Nanobody side-chain chemistry against a Pseudoxanthomonas Pab87-related protein

The chemical problem at this site is that hydrophobic side chains on beta strands sit among charged and polar groups. A binder has to cover the former while compensating the latter for any water it displaces. The target is the Peptidase S12 Pab87-related C-terminal domain-containing protein from Pseudoxanthomonas, and the binder is a 122-residue nanobody. All structures and binding outcomes here come from computation, and none has been measured.

Target sequence: MRLPASLLLAATLCALPWHVAAQAAPDQGVLISQDTLDGYTGRYLTPDRLALRVWREGSVLKLQPDGGAPTTLIADSETTFHTSGGAARVEFAFDAADQVSHLLLVQGGATVKALRQQ

Starting nanobody: QVQLVESGGALVQPGGSLRLSCAASGFTVSNYLMRWYRQAPGKEREWVATILPVTGYTAYEDSVKGRFTISRDDARNTVYLQMNSLKPEDTAVYYCAKSDDTWDLSSEYQSWGQGTQVTVSS

Numbering is sequential along each chain and follows no antibody scheme. In the starting model, binder Arg35, Trp47 and Thr50 gather around target Asp48, while CDR2 lies across target Leu50, Pro65 and Gln107. In each round a script makes a substitution in the current lead, meaning the best design so far, and the variant is compared with that lead.

Round 1. The CDR2 substitution p.Thr50Arg is inferior by the score and is dropped. Binder Thr50 rests against target Asp48 and hydrogen bonds to it, whereas the arginine variant cannot be placed reliably on the target. Arginine could pair with aspartate in principle, but it is probably too long here, and binder Arg35 already supplies a positive partner.

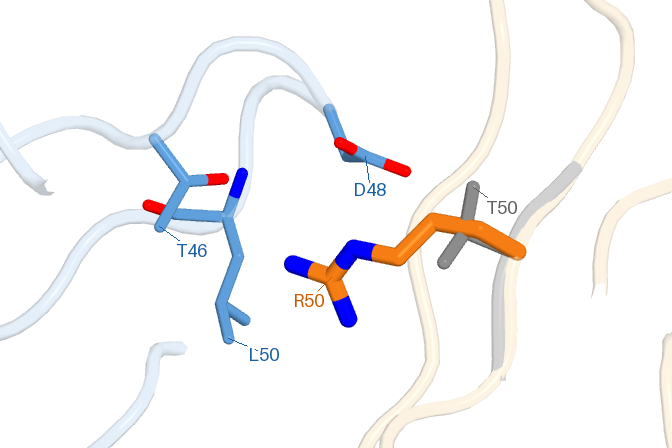
The p.Thr50Arg variant is laid onto the earlier pose, with the old side chain gray, the new one orange and target Thr46, Asp48 and Leu50 blue. Here and below, any dashes link polar atoms that lie close in one sampled model; the text goes by what most predictions agree on, which may be fewer bonds.

Round 2. Also in CDR2, p.Leu52Trp comes out about level in the prediction, so leucine stays. The leucine only grazes target Leu50, Leu105, Gln107 and Val112. Tryptophan sits more firmly against target Thr46, Leu50 and Val112, but binder Thr55 loses its packing against target Gln107. The gain and the loss may cancel.

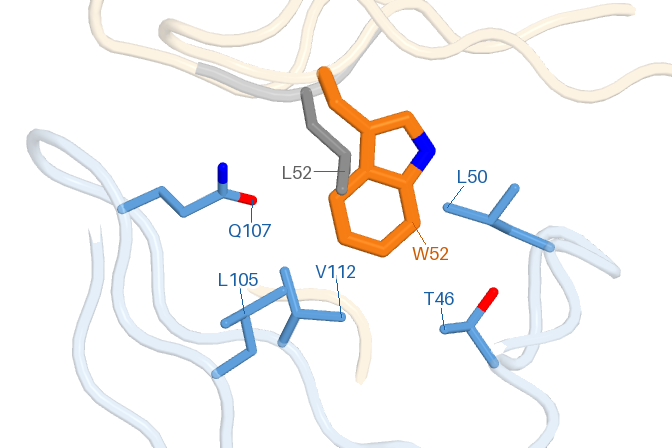
The p.Leu52Trp substitution is shown with target Thr46, Leu50, Leu105, Gln107 and Val112.

Round 3. In CDR1, p.Leu33Phe is predicted to destabilize the complex and is not kept. Leucine makes marginal contact with target Val112, and with phenylalanine the binding geometry becomes uncertain. A light contact need not mean there is room for a rigid ring.

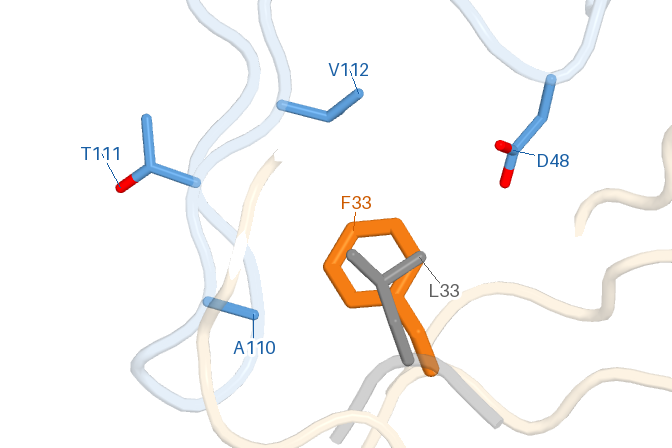
Target Asp48, Ala110, Thr111 and Val112 are drawn around p.Leu33Phe.

Round 4. The CDR2 substitution p.Pro53Asn is computed to be unfavorable, and proline remains. Its ring lies against target Gln107 and Ala110, while the asparagine variant has no dependable placement. Proline offers a nonpolar surface and restricts the backbone, and a flexible, polar residue plausibly gives up both benefits.

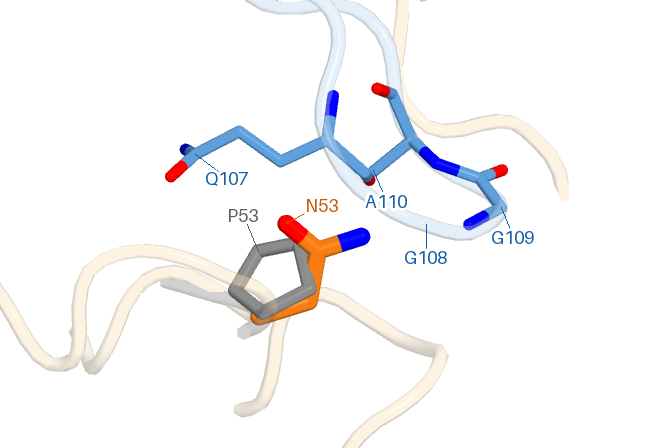
The p.Pro53Asn variant is overlaid on the earlier pose beside target Gln107, Gly108, Gly109 and Ala110.

Round 5. With p.Leu105Lys in CDR3, the score is essentially unchanged and the current lead stands. Leucine contacts target Pro47 and Asp48, whereas lysine keeps Pro47 and hydrogen bonds to its backbone. Binder Leu52 and Thr55 gain contact with target Gln107 and Ala87, respectively, and binder Ala59 loses target Asp48. A flexible cation seems tolerated here, without net benefit.

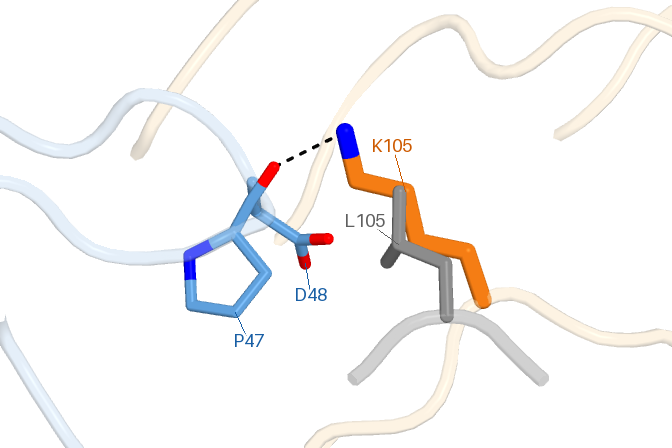
The p.Leu105Lys substitution appears beside target Pro47 and Asp48.

Round 6. The CDR1 substitution p.Arg35Tyr comes out behind in the prediction and is discarded. Arginine forms a salt bridge with target Asp48, and the tyrosine variant yields no trustworthy arrangement. The likely cost is charge compensation, which a neutral phenol cannot give the carboxylate.

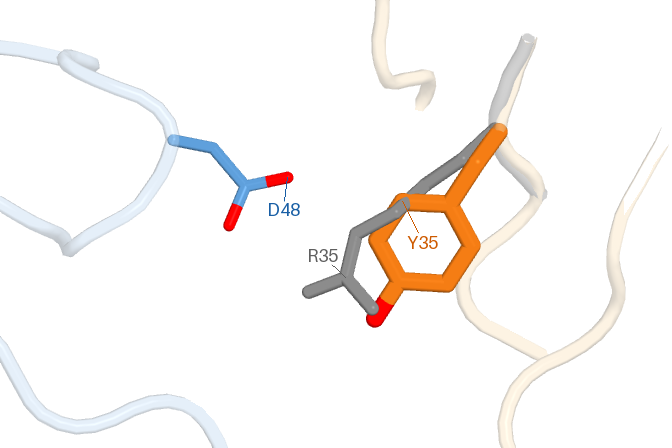
The p.Arg35Tyr variant is superimposed on the earlier pose with target Asp48.

Round 7. Back in CDR2, p.Thr50Lys is computed to be unfavorable, so threonine is retained. Its close, hydrogen-bonded contact with target Asp48 gives way to a complex too uncertain to interpret. As with arginine, a complementary charge apparently cannot replace the fit of a short hydroxyl side chain.

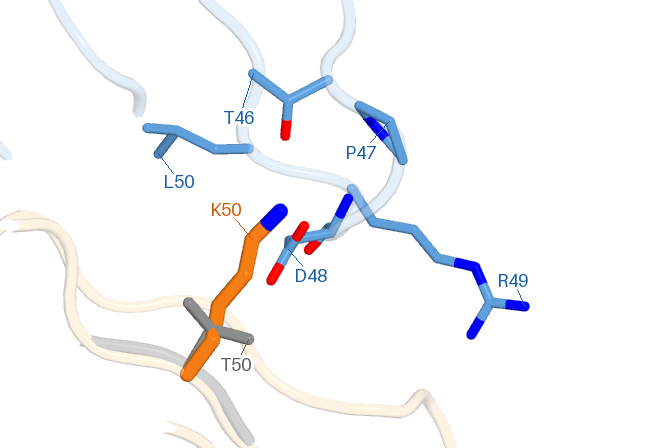
The p.Thr50Lys variant is laid onto the earlier pose with target Thr46 through Leu50.

Round 8. The CDR2 substitution p.Ala59Glu is inferior by the score and is set aside. Alanine tucks against target Asp48 and Leu50, but the glutamate variant finds no reliable binding mode. Extra bulk is a plausible cause, perhaps compounded by bringing one carboxylate near another.

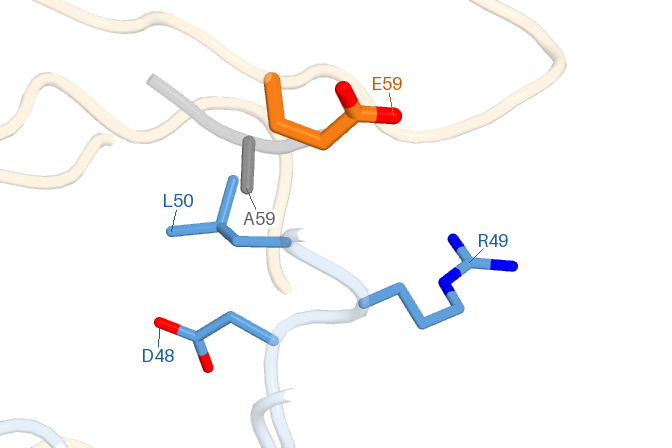
Target Asp48, Arg49 and Leu50 accompany p.Ala59Glu.

Round 9. In CDR3, p.Asp101Ser is predicted to destabilize the complex, and aspartate stays. It has no persistent contact with the target, yet replacing it leaves the docking uncertain. The contacts do not explain this result, although an effect on loop shape is possible.

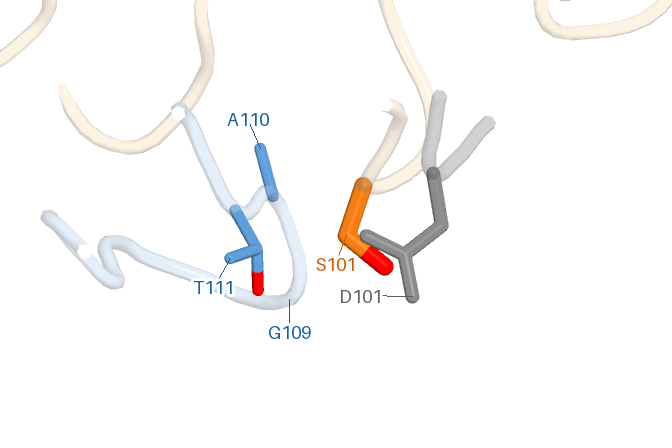
The p.Asp101Ser substitution is shown with target Gly109, Ala110 and Thr111.

Round 10. The CDR3 substitution p.Trp103Ser comes out ahead in the prediction, and the variant becomes the current lead. Tryptophan lies against target Leu104, Thr111 and Lys113, whereas serine merely brushes target Pro47. Meanwhile, binder Leu52 gains packing against target Gln107. One reading is that the bulky indole, despite its own contacts, keeps the rest of the binder from settling.

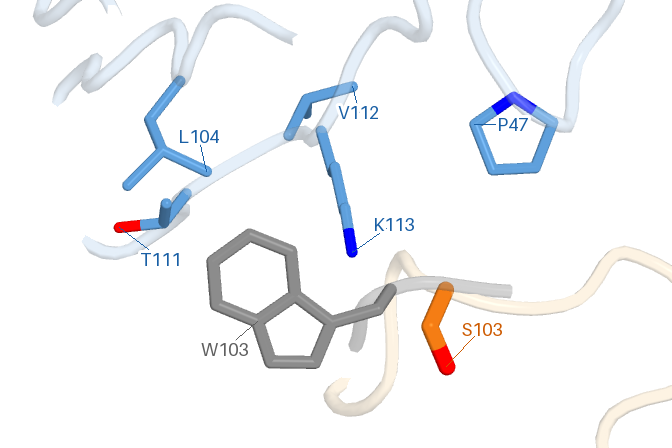
Target Pro47, Leu104, Thr111, Val112 and Lys113 are drawn with p.Trp103Ser.

Round 11. In CDR2, p.Ala59Tyr is far inferior by the score and is rejected. In the current lead, alanine sits against target Leu50, and with tyrosine the model cannot settle on a complex. An acid and a neutral aromatic both fare poorly here, which suggests that size is the shared problem.

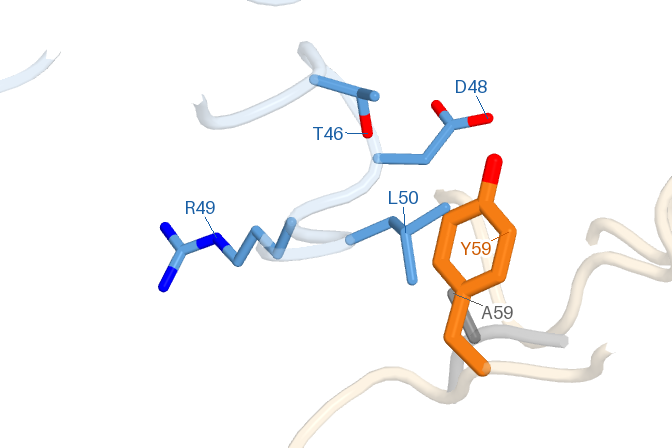
The p.Ala59Tyr substitution appears with target Thr46, Asp48, Arg49 and Leu50.

Round 12. The CDR3 substitution p.Asp104Trp is computed to be strongly unfavorable and is dropped. Aspartate only skims target Pro47, and the tryptophan variant has no credible placement. So faint a contact cannot explain the large penalty, which may reflect crowding or an altered loop.

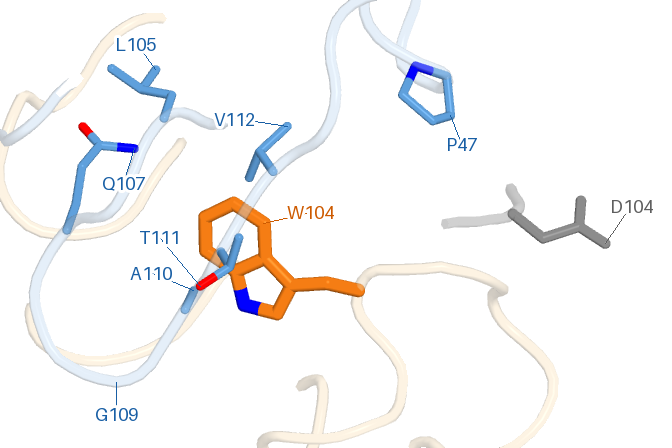
The p.Asp104Trp variant is overlaid on the earlier pose with target Pro47, Leu105, Gln107 and Gly109 through Val112.

Round 13. In CDR2, p.Thr50Asn comes out far behind in the prediction, leaving the current lead in place. Threonine's hydrogen bond and snug contact with target Asp48 are exchanged for a poorly defined complex. Asparagine is fairly small and can donate hydrogen bonds, so together with arginine and lysine it points to a need for threonine's particular shape and hydroxyl position.

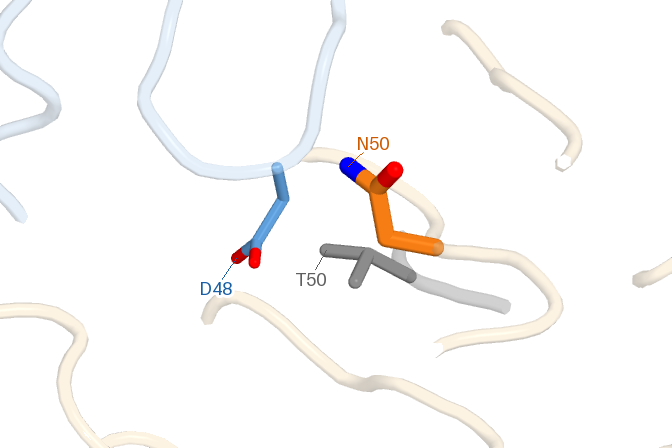
Target Asp48 is drawn beside p.Thr50Asn.

Round 14. The CDR3 substitution p.Leu105Tyr is inferior by the score and is not carried forward. Leucine contacts target Pro47 and Asp48, while tyrosine meets target Lys113 instead. Binder Asp62 gains a salt bridge with target Arg49, but binder Thr102 loses its hydrogen bond to the target Thr111 backbone and its contact with target Val112. The ring appears to shift the interface at a cost that the new ion pair does not repay.

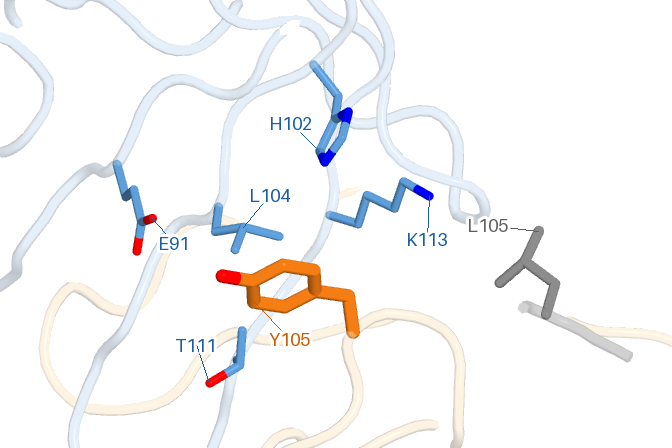
For p.Leu105Tyr, the old binder is laid onto the new pose with target Glu91, His102, Leu104, Thr111 and Lys113.

Round 15. At the same position, p.Leu105Phe is predicted to destabilize the complex severely, so leucine stays. Its fit against target Pro47 and Asp48 gives way to an unreliable model. With lysine tolerated earlier and both rings disfavored, a nonaromatic, adaptable shape seems to matter more than hydrophobicity.

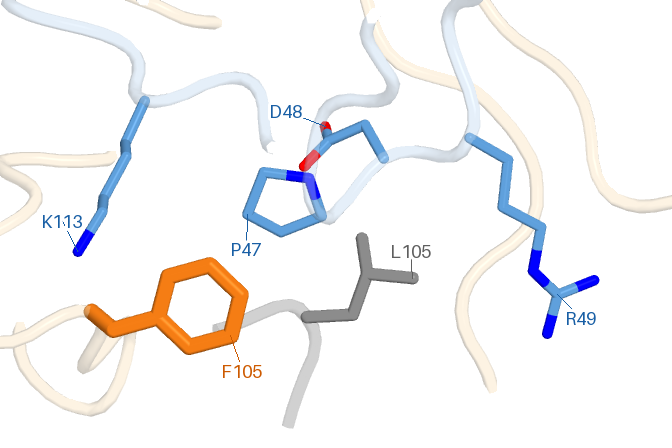
The p.Leu105Phe variant is superimposed on the earlier pose with target Pro47, Asp48, Arg49 and Lys113.

Round 16. In CDR2, p.Tyr57Trp is far superior by the score and joins p.Trp103Ser in the current lead. Tyrosine at this stage contacts target Leu50, Leu52, Pro65 and Leu105. Tryptophan keeps all of these and also reaches target Leu63. The broader indole probably covers this hydrophobic strand surface more completely, shielding more of it from water.

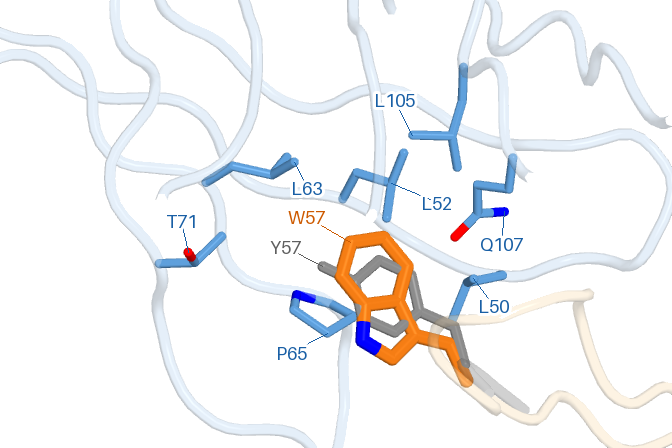
The p.Tyr57Trp substitution is shown with target Leu50, Leu52, Leu63, Pro65, Thr71, Leu105 and Gln107.

Round 17. The CDR3 substitution p.Thr102Ser is computed to be roughly neutral and is not adopted. Threonine hydrogen bonds to the target Thr111 backbone and touches target Val112, whereas serine lies against target Ala110. Binder Ser103 gains a hydrogen bond to the target Lys113 backbone, and binder Thr55 loses packing against target Gln107. This looks like an even trade.

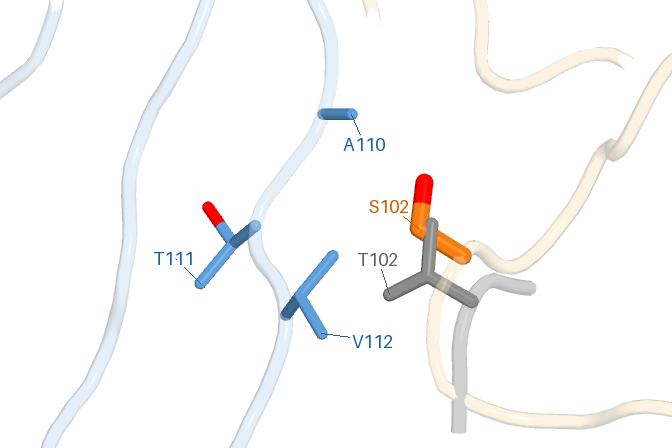
Target Ala110, Thr111 and Val112 accompany p.Thr102Ser.

Round 18. In CDR3, p.Ser99Ala is predicted to stabilize the complex and enters the current lead. Neither residue makes lasting contact with the target, and binder Ala59 loses contact with target Asp48, so the contacts do not account for the gain. Removing the hydroxyl might suit the packing at the base of the loop.

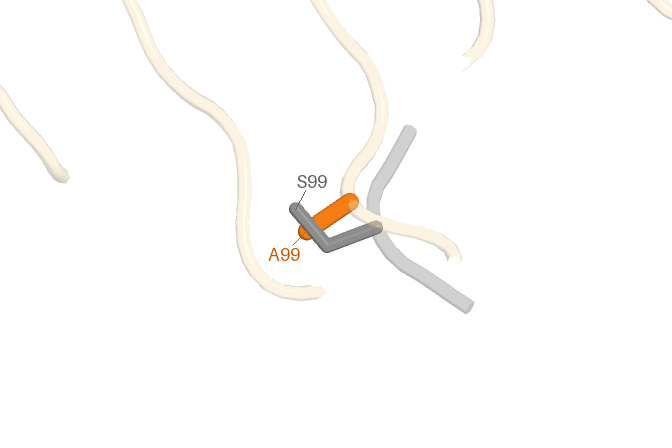
The p.Ser99Ala substitution is shown with no target residue close enough to draw.

Round 19. With p.Asn31Ser in CDR1, the prediction is about even and the current lead is unchanged. Asparagine grazes target Gly109 and Ala110, and serine grazes target Gly108. Both are small polar residues at what appears to be the rim of the interface, where the difference probably matters little.

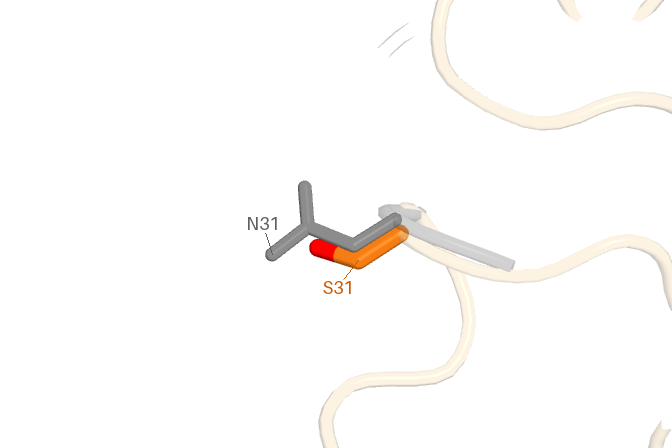
The p.Asn31Ser substitution appears with no target residue in drawing range.

The best design overall carries p.Tyr57Trp, p.Ser99Ala and p.Trp103Ser. It comes out far ahead of the starting nanobody in the prediction, and its interface is modelled with confidence.

Final nanobody: QVQLVESGGALVQPGGSLRLSCAASGFTVSNYLMRWYRQAPGKEREWVATILPVTGWTAYEDSVKGRFTISRDDARNTVYLQMNSLKPEDTAVYYCAKADDTSDLSSEYQSWGQGTQVTVSS

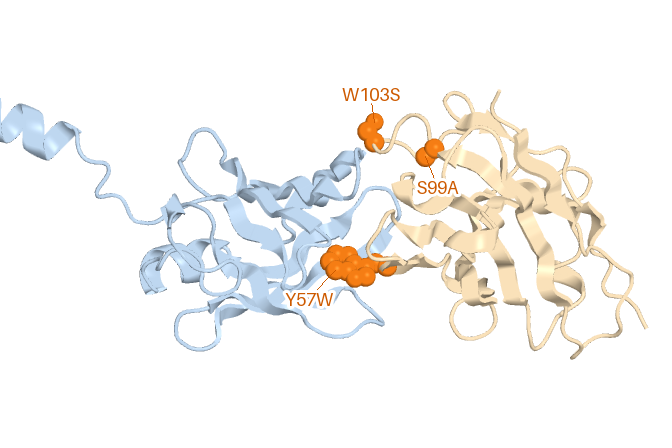
The whole final complex is shown with the target pale blue, the binder pale orange and the side chains that differ from the start as orange spheres.

Against this target, the predictions favor a broad aromatic on the hydrophobic strands and closely fitted partners for the acidic loop. Binder Trp57 covers target Leu50, Leu52, Leu63, Pro65 and Leu105. Target Asp48 takes a salt bridge from binder Arg35 and a hydrogen bond from binder Thr50, with binder Leu33, Trp47 and Leu105 around it. Binder Leu52 through Thr55 enclose target Gln107, with proline preferred to asparagine at 53, and binder Thr102 hydrogen bonds to the target Thr111 backbone, although serine does about as well there.

Elsewhere in the binder, the predictions favor small residues, namely alanine at 59 and 99 and serine at 103, along with keeping the aspartates at 101 and 104. They disfavor replacing Thr50 with a cation or an amide, giving up the charge at 35, enlarging 59, and placing aromatic rings at 33, 103, 104 or 105. Of the positions tested, added bulk is predicted to help only at 57, where there is more hydrophobic target surface within reach.